The starting design is a 75-residue minibinder built around three helices, and it has no well-defined seat on its target, an acyl-CoA thioesterase from the Terrabacteria group. All the structures here are predictions, and every verdict on binding comes from evaluating those modelled interfaces rather than from an experiment.

Target sequence: MDIVPVTTRHLVKNADLNHHGTLFAGRMAEWFVETGLMAAAAFIPVENIVCLNIHNMVFKKPVQLGEIVKFTGKIVLAGRTSLIANICMRVGDTEIVNGFITYVNVGKNGRPIPHNVVIEATREEDIALQEQAKKLHR

Starting binder: GLEELKEALMQAQTQFLNVVVAAPGDEEGFRDELAEAERRVKAAFRELKSRYPDKEGAIQEQLIKLNFGFDLDDN

Structure prediction before any mutation:
Amino acid sequence: MDIVPVTTRHLVKNADLNHHGTLFAGRMAEWFVETGLMAAAAFIPVENIVCLNIHNMVFKKPVQLGEIVKFTGKIVLAGRTSLIANICMRVGDTEIVNGFITYVNVGKNGRPIPHNVVIEATREEDIALQEQAKKLHR
Amino acid sequence: GLEELKEALMQAQTQFLNVVVAAPGDEEGFRDELAEAERRVKAAFRELKSRYPDKEGAIQEQLIKLNFGFDLDDN
């Protein structure tokens, strides 16, 4: 399977702000997870997807009220029961956050179950992301 | 060292975010778990600022306040 990105966008509203008047990191994380979930949903039924872990989020600068944030998410590695997404958040051309999330395919009892997803990274950028994700998988 | 303290702070921040995205609503257990995660971020920050108060401590203080909204003045 070729790596296919998903894009989401959000307008930063007053309800999204922390006490200092900038976008709350927790709200960014929720949007981050939602984008990765949408990327995973291209491969397995959305009702079977559980977010196991955000591996890292590096916040480079604050985001202001009224800015439009763009998330790009893509599945870069498939384990036996897992999918690892890379998600990048930008305001305009400025990268604000980049990180990885592990999603798990689960059955009705909540137990992880195998999927048949195969991810083949062909572009240099995607190969590098897959190598990074391999270090997180174990 | 500095890089180790920065990594610990980053890991604490990430743990806080995992609590935010995993928990539903305003459950009492969620509030306790979130408070503990916040305390861990503050502790990791205090260690970093104690050892590197000048340039790096100030940078991290600003980033935490502006992205997480934590009140770090109680240190």

Each candidate carries one mutation in the binder and is compared with the parent sequence, meaning the best design so far.

The first candidate, N67K in helix 3, is predicted to impair binding. A short, neutral amide becomes a long, positively charged side chain, but neither version is placed reliably on the target, so there are no contacts to account for the difference.

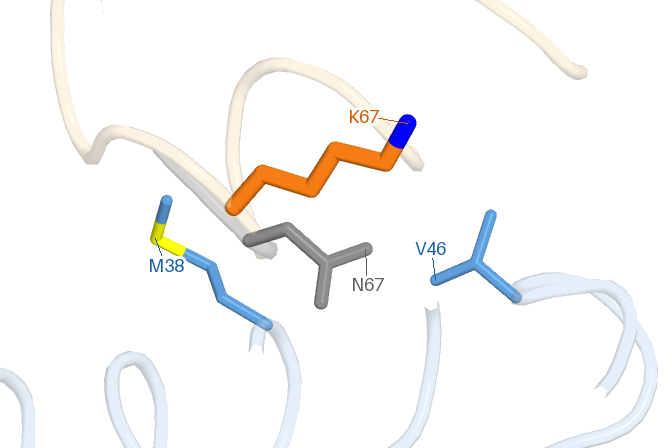
N67K near target M38 and V46, with the old binder laid onto the new pose; in the close-ups the old side chain is gray, the new one orange and target residues blue. The close-ups each come from a single predicted structure, whose polar contacts are dashed; the discussion ignores those that don't recur across predictions.

At the next position, the predicted effect of F68H is negative. Histidine keeps a flat ring but is smaller and more polar than phenylalanine. Losing hydrophobic surface could be the cost, although the docking is too uncertain to show it.

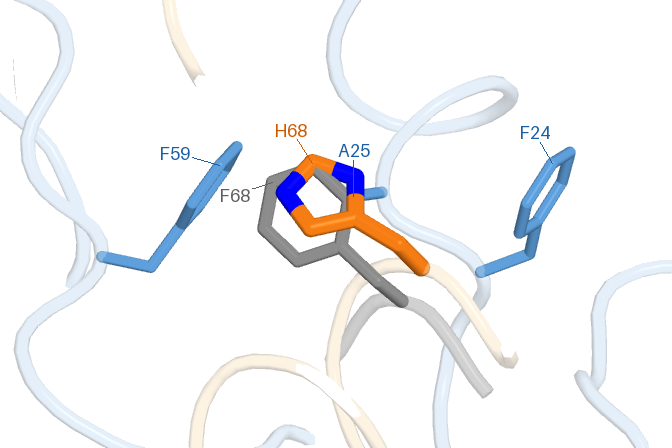
F68H, with target F24, A25 and F59.

T14N, in helix 1, is predicted to be harmful. It trades a branched side chain bearing a methyl and a hydroxyl for a more polar amide, and the binder remains without a definite position.

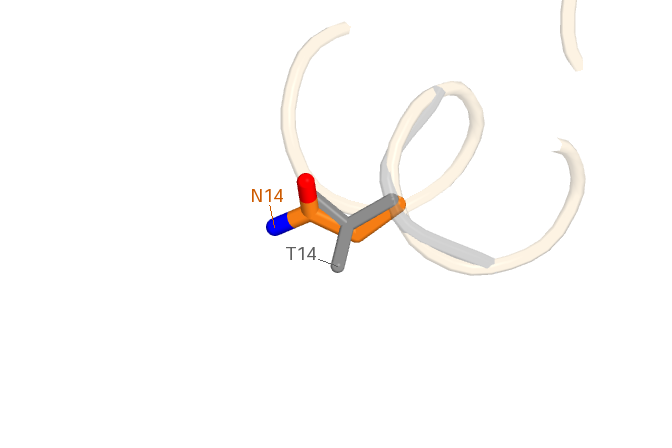
T14N, with the old binder laid onto the new pose and no target residue near enough to draw.

Back in helix 3, N67D is predicted to impair binding. Aspartate has nearly the shape of asparagine but carries a negative charge. Charges of both signs have now fared poorly here, which hints that the position prefers a neutral residue, though no trustworthy pose backs that up.

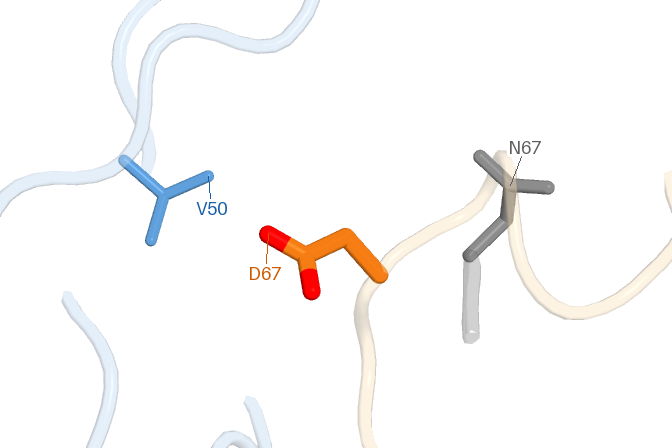
N67D near target V50, with the old binder laid onto the new pose.

For L63F, also in helix 3, the predicted effect is negative. The residue stays hydrophobic while becoming larger and more rigid, and the extra bulk does not settle the binder onto the target.

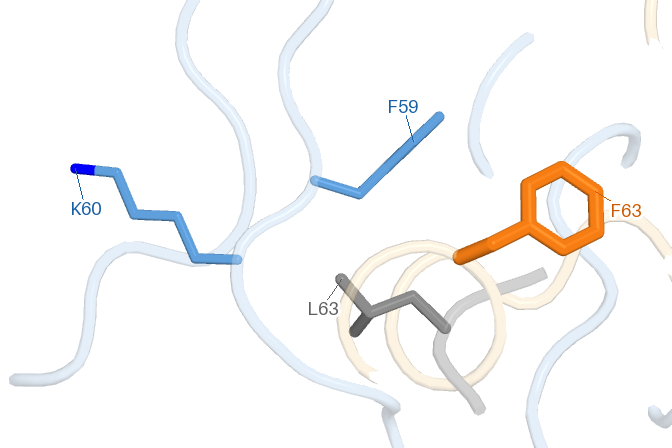
L63F, with target F59 and K60.

L17Q is predicted to be harmful. Glutamine puts a polar group where helix 1 had a purely hydrocarbon side chain. That could remove a useful nonpolar patch, but the complex is unresolved with either residue.

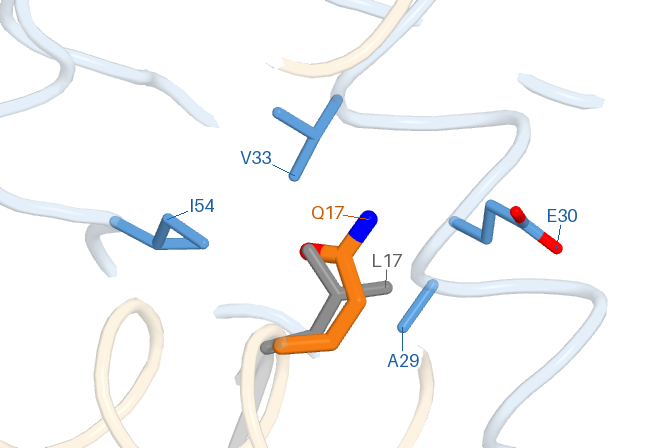
L17Q near target A29, E30, V33 and I54, with the old binder laid onto the new pose.

Its neighbour in helix 1 changes in F16Y, which is predicted to impair binding. The only addition is a hydroxyl on the ring, and the models cannot tell us whether it troubles the interface or the binder's own fold.

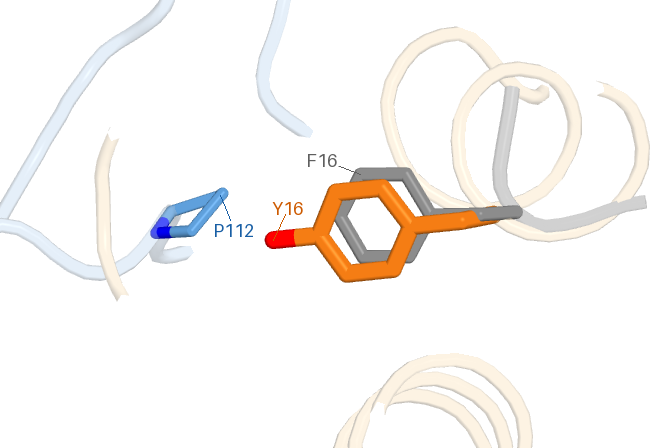
F16Y near target P112, with the old binder laid onto the new pose.

N18S, further along the same helix, has a negative predicted effect. Serine can still form hydrogen bonds but has less reach than asparagine. The binder's placement stays doubtful, so no particular lost bond can be identified.

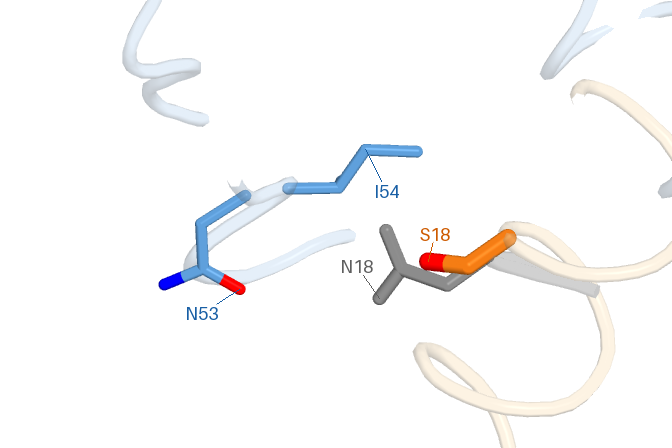
N18S, with target N53 and I54.

In the loop after helix 3, G69R is predicted to be harmful. Arginine adds bulk and positive charge and restricts a backbone that glycine leaves flexible. No convincing binding mode emerges to distinguish among these effects.

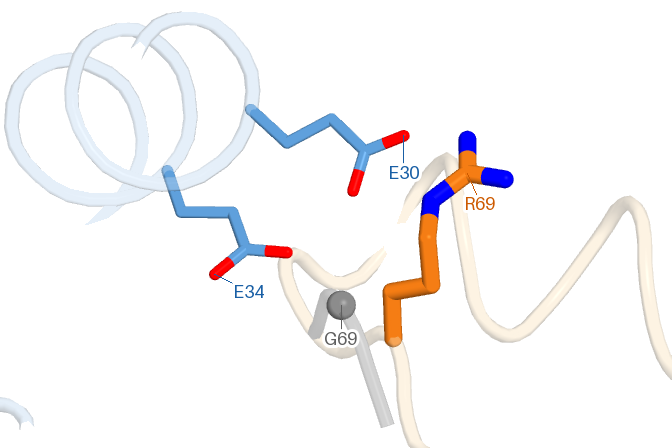
G69R near target E30 and E34, with the old binder laid onto the new pose.

N18D is predicted to impair binding. Aspartate preserves the length of the side chain but replaces its hydrogen-bond donor with a charged oxygen. Together with the serine result, this suggests that the amide itself is useful, though again there are no dependable contacts to inspect.

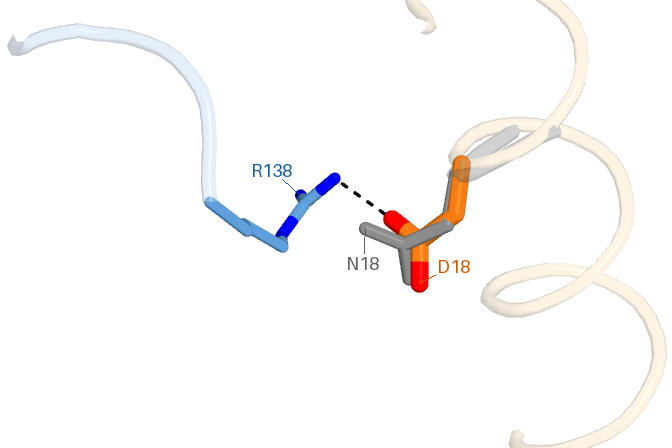
N18D near target R138, with the old binder laid onto the new pose.

With G69S, the predicted effect is negative, and the docking is still ambiguous. Since a small neutral side chain and a large charged one both do worse than glycine, the loop may need its backbone freedom. The starting design is still the parent sequence.

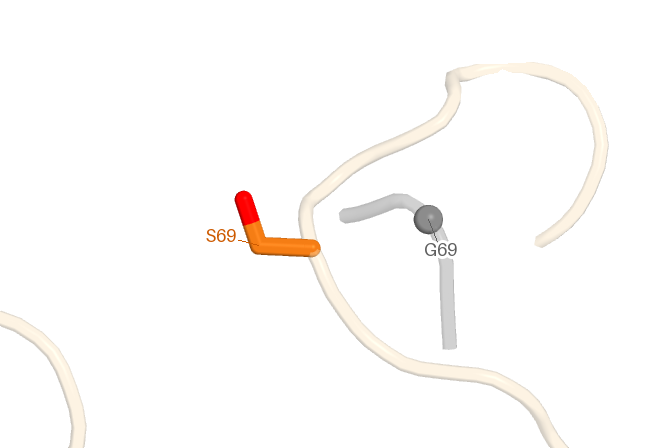
G69S, with the old binder laid onto the new pose and no target residue within drawing range.

L66A, in helix 3, is predicted to improve binding. Where the leucine version had no clear position, the binder now adopts a defined one. The backbone of A66 hydrogen-bonds to target N18 and T22, and the residue rests against target P62. Because those hydrogen bonds use the main chain, a plausible reading is that trimming the side chain lets this stretch approach the target's loops more closely. The candidate becomes the parent sequence.

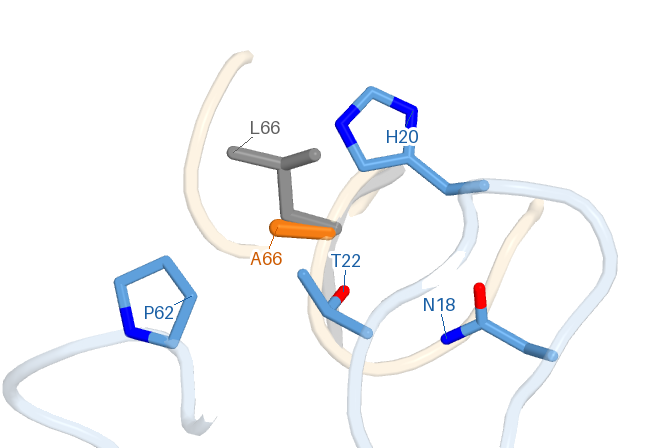
L66A, with target N18, H20, T22 and P62.

On that background, L63P is predicted to be very harmful. Binder L63 only grazes the target loop from F59 to P62, yet with proline there the defined pose disappears. Such light contact seems too little to explain the damage. More likely, proline, which lacks a backbone NH and constrains the chain, distorts helix 3 just ahead of A66. That would be a separate problem from whatever disfavored phenylalanine earlier.

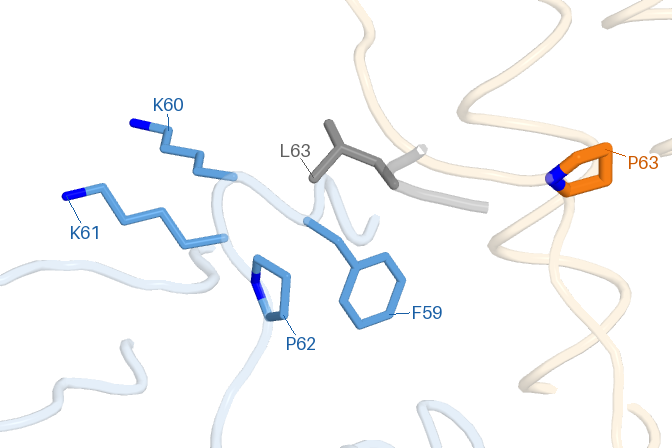
L63P beside target F59, K60, K61 and P62, with the variant laid onto the earlier design's pose.

N67W is predicted to improve binding greatly. In the parent sequence, binder N67 uses its backbone to hydrogen-bond to target N18 and to the backbone of target A25, and it lies against target F59. Tryptophan keeps all of this and extends the packing to target L23, A25, M28, K61, P62, V63, I96 and V97. Its indole NH also donates a hydrogen bond to the backbone of target K61.

These residues form a largely hydrophobic pocket, which asparagine is apparently too small to fill. A broad ring with a single donor suits it well, burying nonpolar surface while satisfying a main-chain carbonyl. Such a pocket would also be unwelcoming to lysine and aspartate, although those were tried before A66 was present. The parent sequence now carries both L66A and N67W.

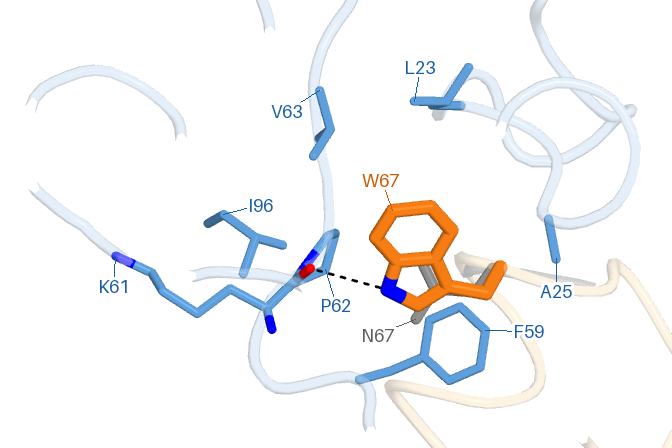
N67W, with target L23, A25, F59, K61, P62, V63 and I96.

For K65I, the predicted effect is strongly negative. Binder K65, in helix 3, lies against target H20, and with isoleucine the binder no longer docks in a reliable way. Isoleucine is shorter, uncharged and branched close to the backbone, so it may fail to reach the histidine or may disturb the chain leading into A66 and W67. The lysine's modest contact does not by itself explain so large a loss, and K65 is retained.

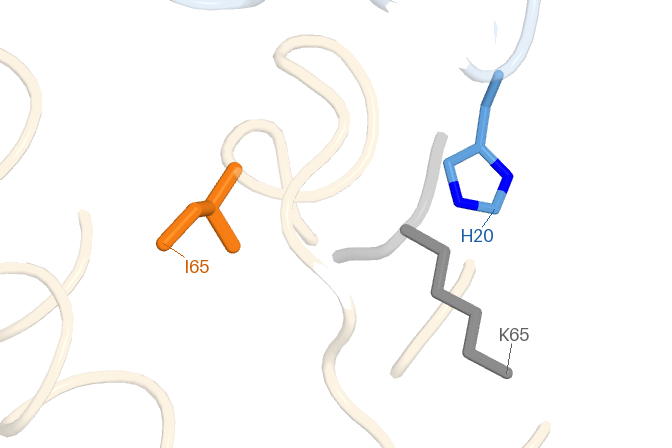
K65I beside target H20, with the variant laid onto the earlier design's pose.

M10I, in helix 1, is predicted to be harmless, with no real gain either. Isoleucine sits against target N56 and V58 just as methionine does, suggesting that either nonpolar side chain can cover this patch. Elsewhere, the hydrogen bond from binder Q11 to target N56 and the contact between binder W67 and target V97 drop out, with little apparent consequence. The parent sequence keeps its methionine.

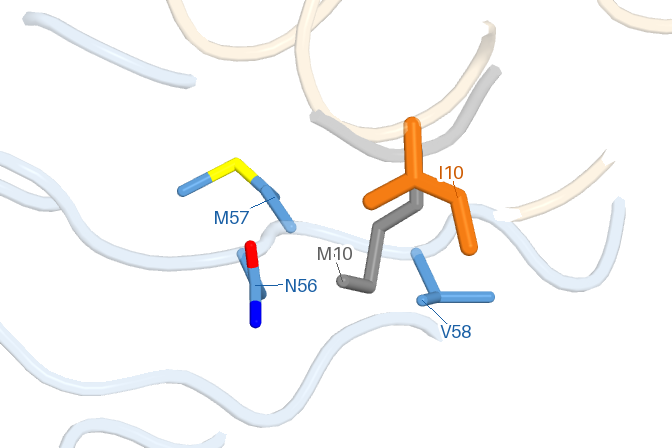
M10I, with target N56, M57 and V58.

The best design overall is therefore the one carrying L66A and N67W. It has a confidently modelled interface and is predicted to bind far better than the starting design.

Final binder: GLEELKEALMQAQTQFLNVVVAAPGDEEGFRDELAEAERRVKAAFRELKSRYPDKEGAIQEQLIKAWFGFDLDDN

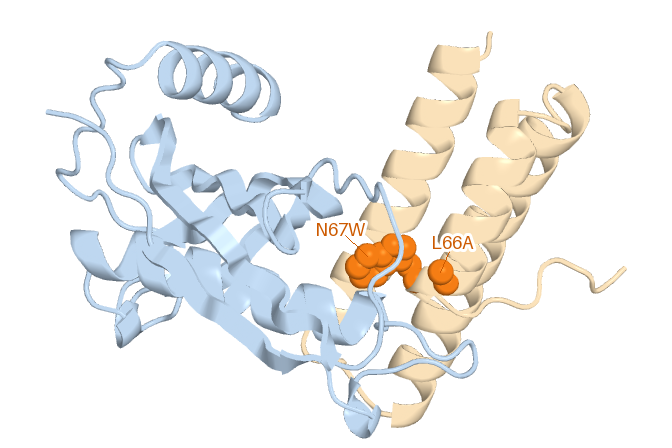
The final complex, with the target in pale blue, the binder in pale orange and the side chains that differ from the start as orange spheres.

What the predictions favor on this target is, first, a large aromatic anchor at binder position 67. Tryptophan fills the pocket around target L23, M28, F59, V63 and I96 and hydrogen-bonds to the backbone of target K61. Beside it, a small residue at 66 appears to let the binder's main chain meet target N18 and T22. Tryptophan was tested only with that alanine in place, so its benefit may depend on it. The flanking binder residues are best left as they are: L63 against target K61, K65 against target H20, F68 against target A25 and F59, and a flexible glycine at 69.

Helix 1 supplies the rest of the modelled interface. Binder L17 covers target A25, A29, M57 and F59, while binder V20 meets target G26 and binder V21 meets target A29, V33 and I54, so these positions appear to call for nonpolar side chains, though the valines were never varied. Binder T14 lies against target I54 and H55 and hydrogen-bonds to the backbone of target M57. Binder N18 bonds to target N53 and the backbone of target I54, a role suited to a neutral amide. Position 10 accepts methionine or isoleucine.

In the binder, the predictions argue most strongly against proline at 63 and isoleucine at 65. They also disfavor charge at 67, more polar replacements at 14, 16, 17 and 68, serine or aspartate at 18, phenylalanine at 63, and arginine or serine at 69. Those warnings are less secure, because they come from comparisons made before the binder had a defined place on the target.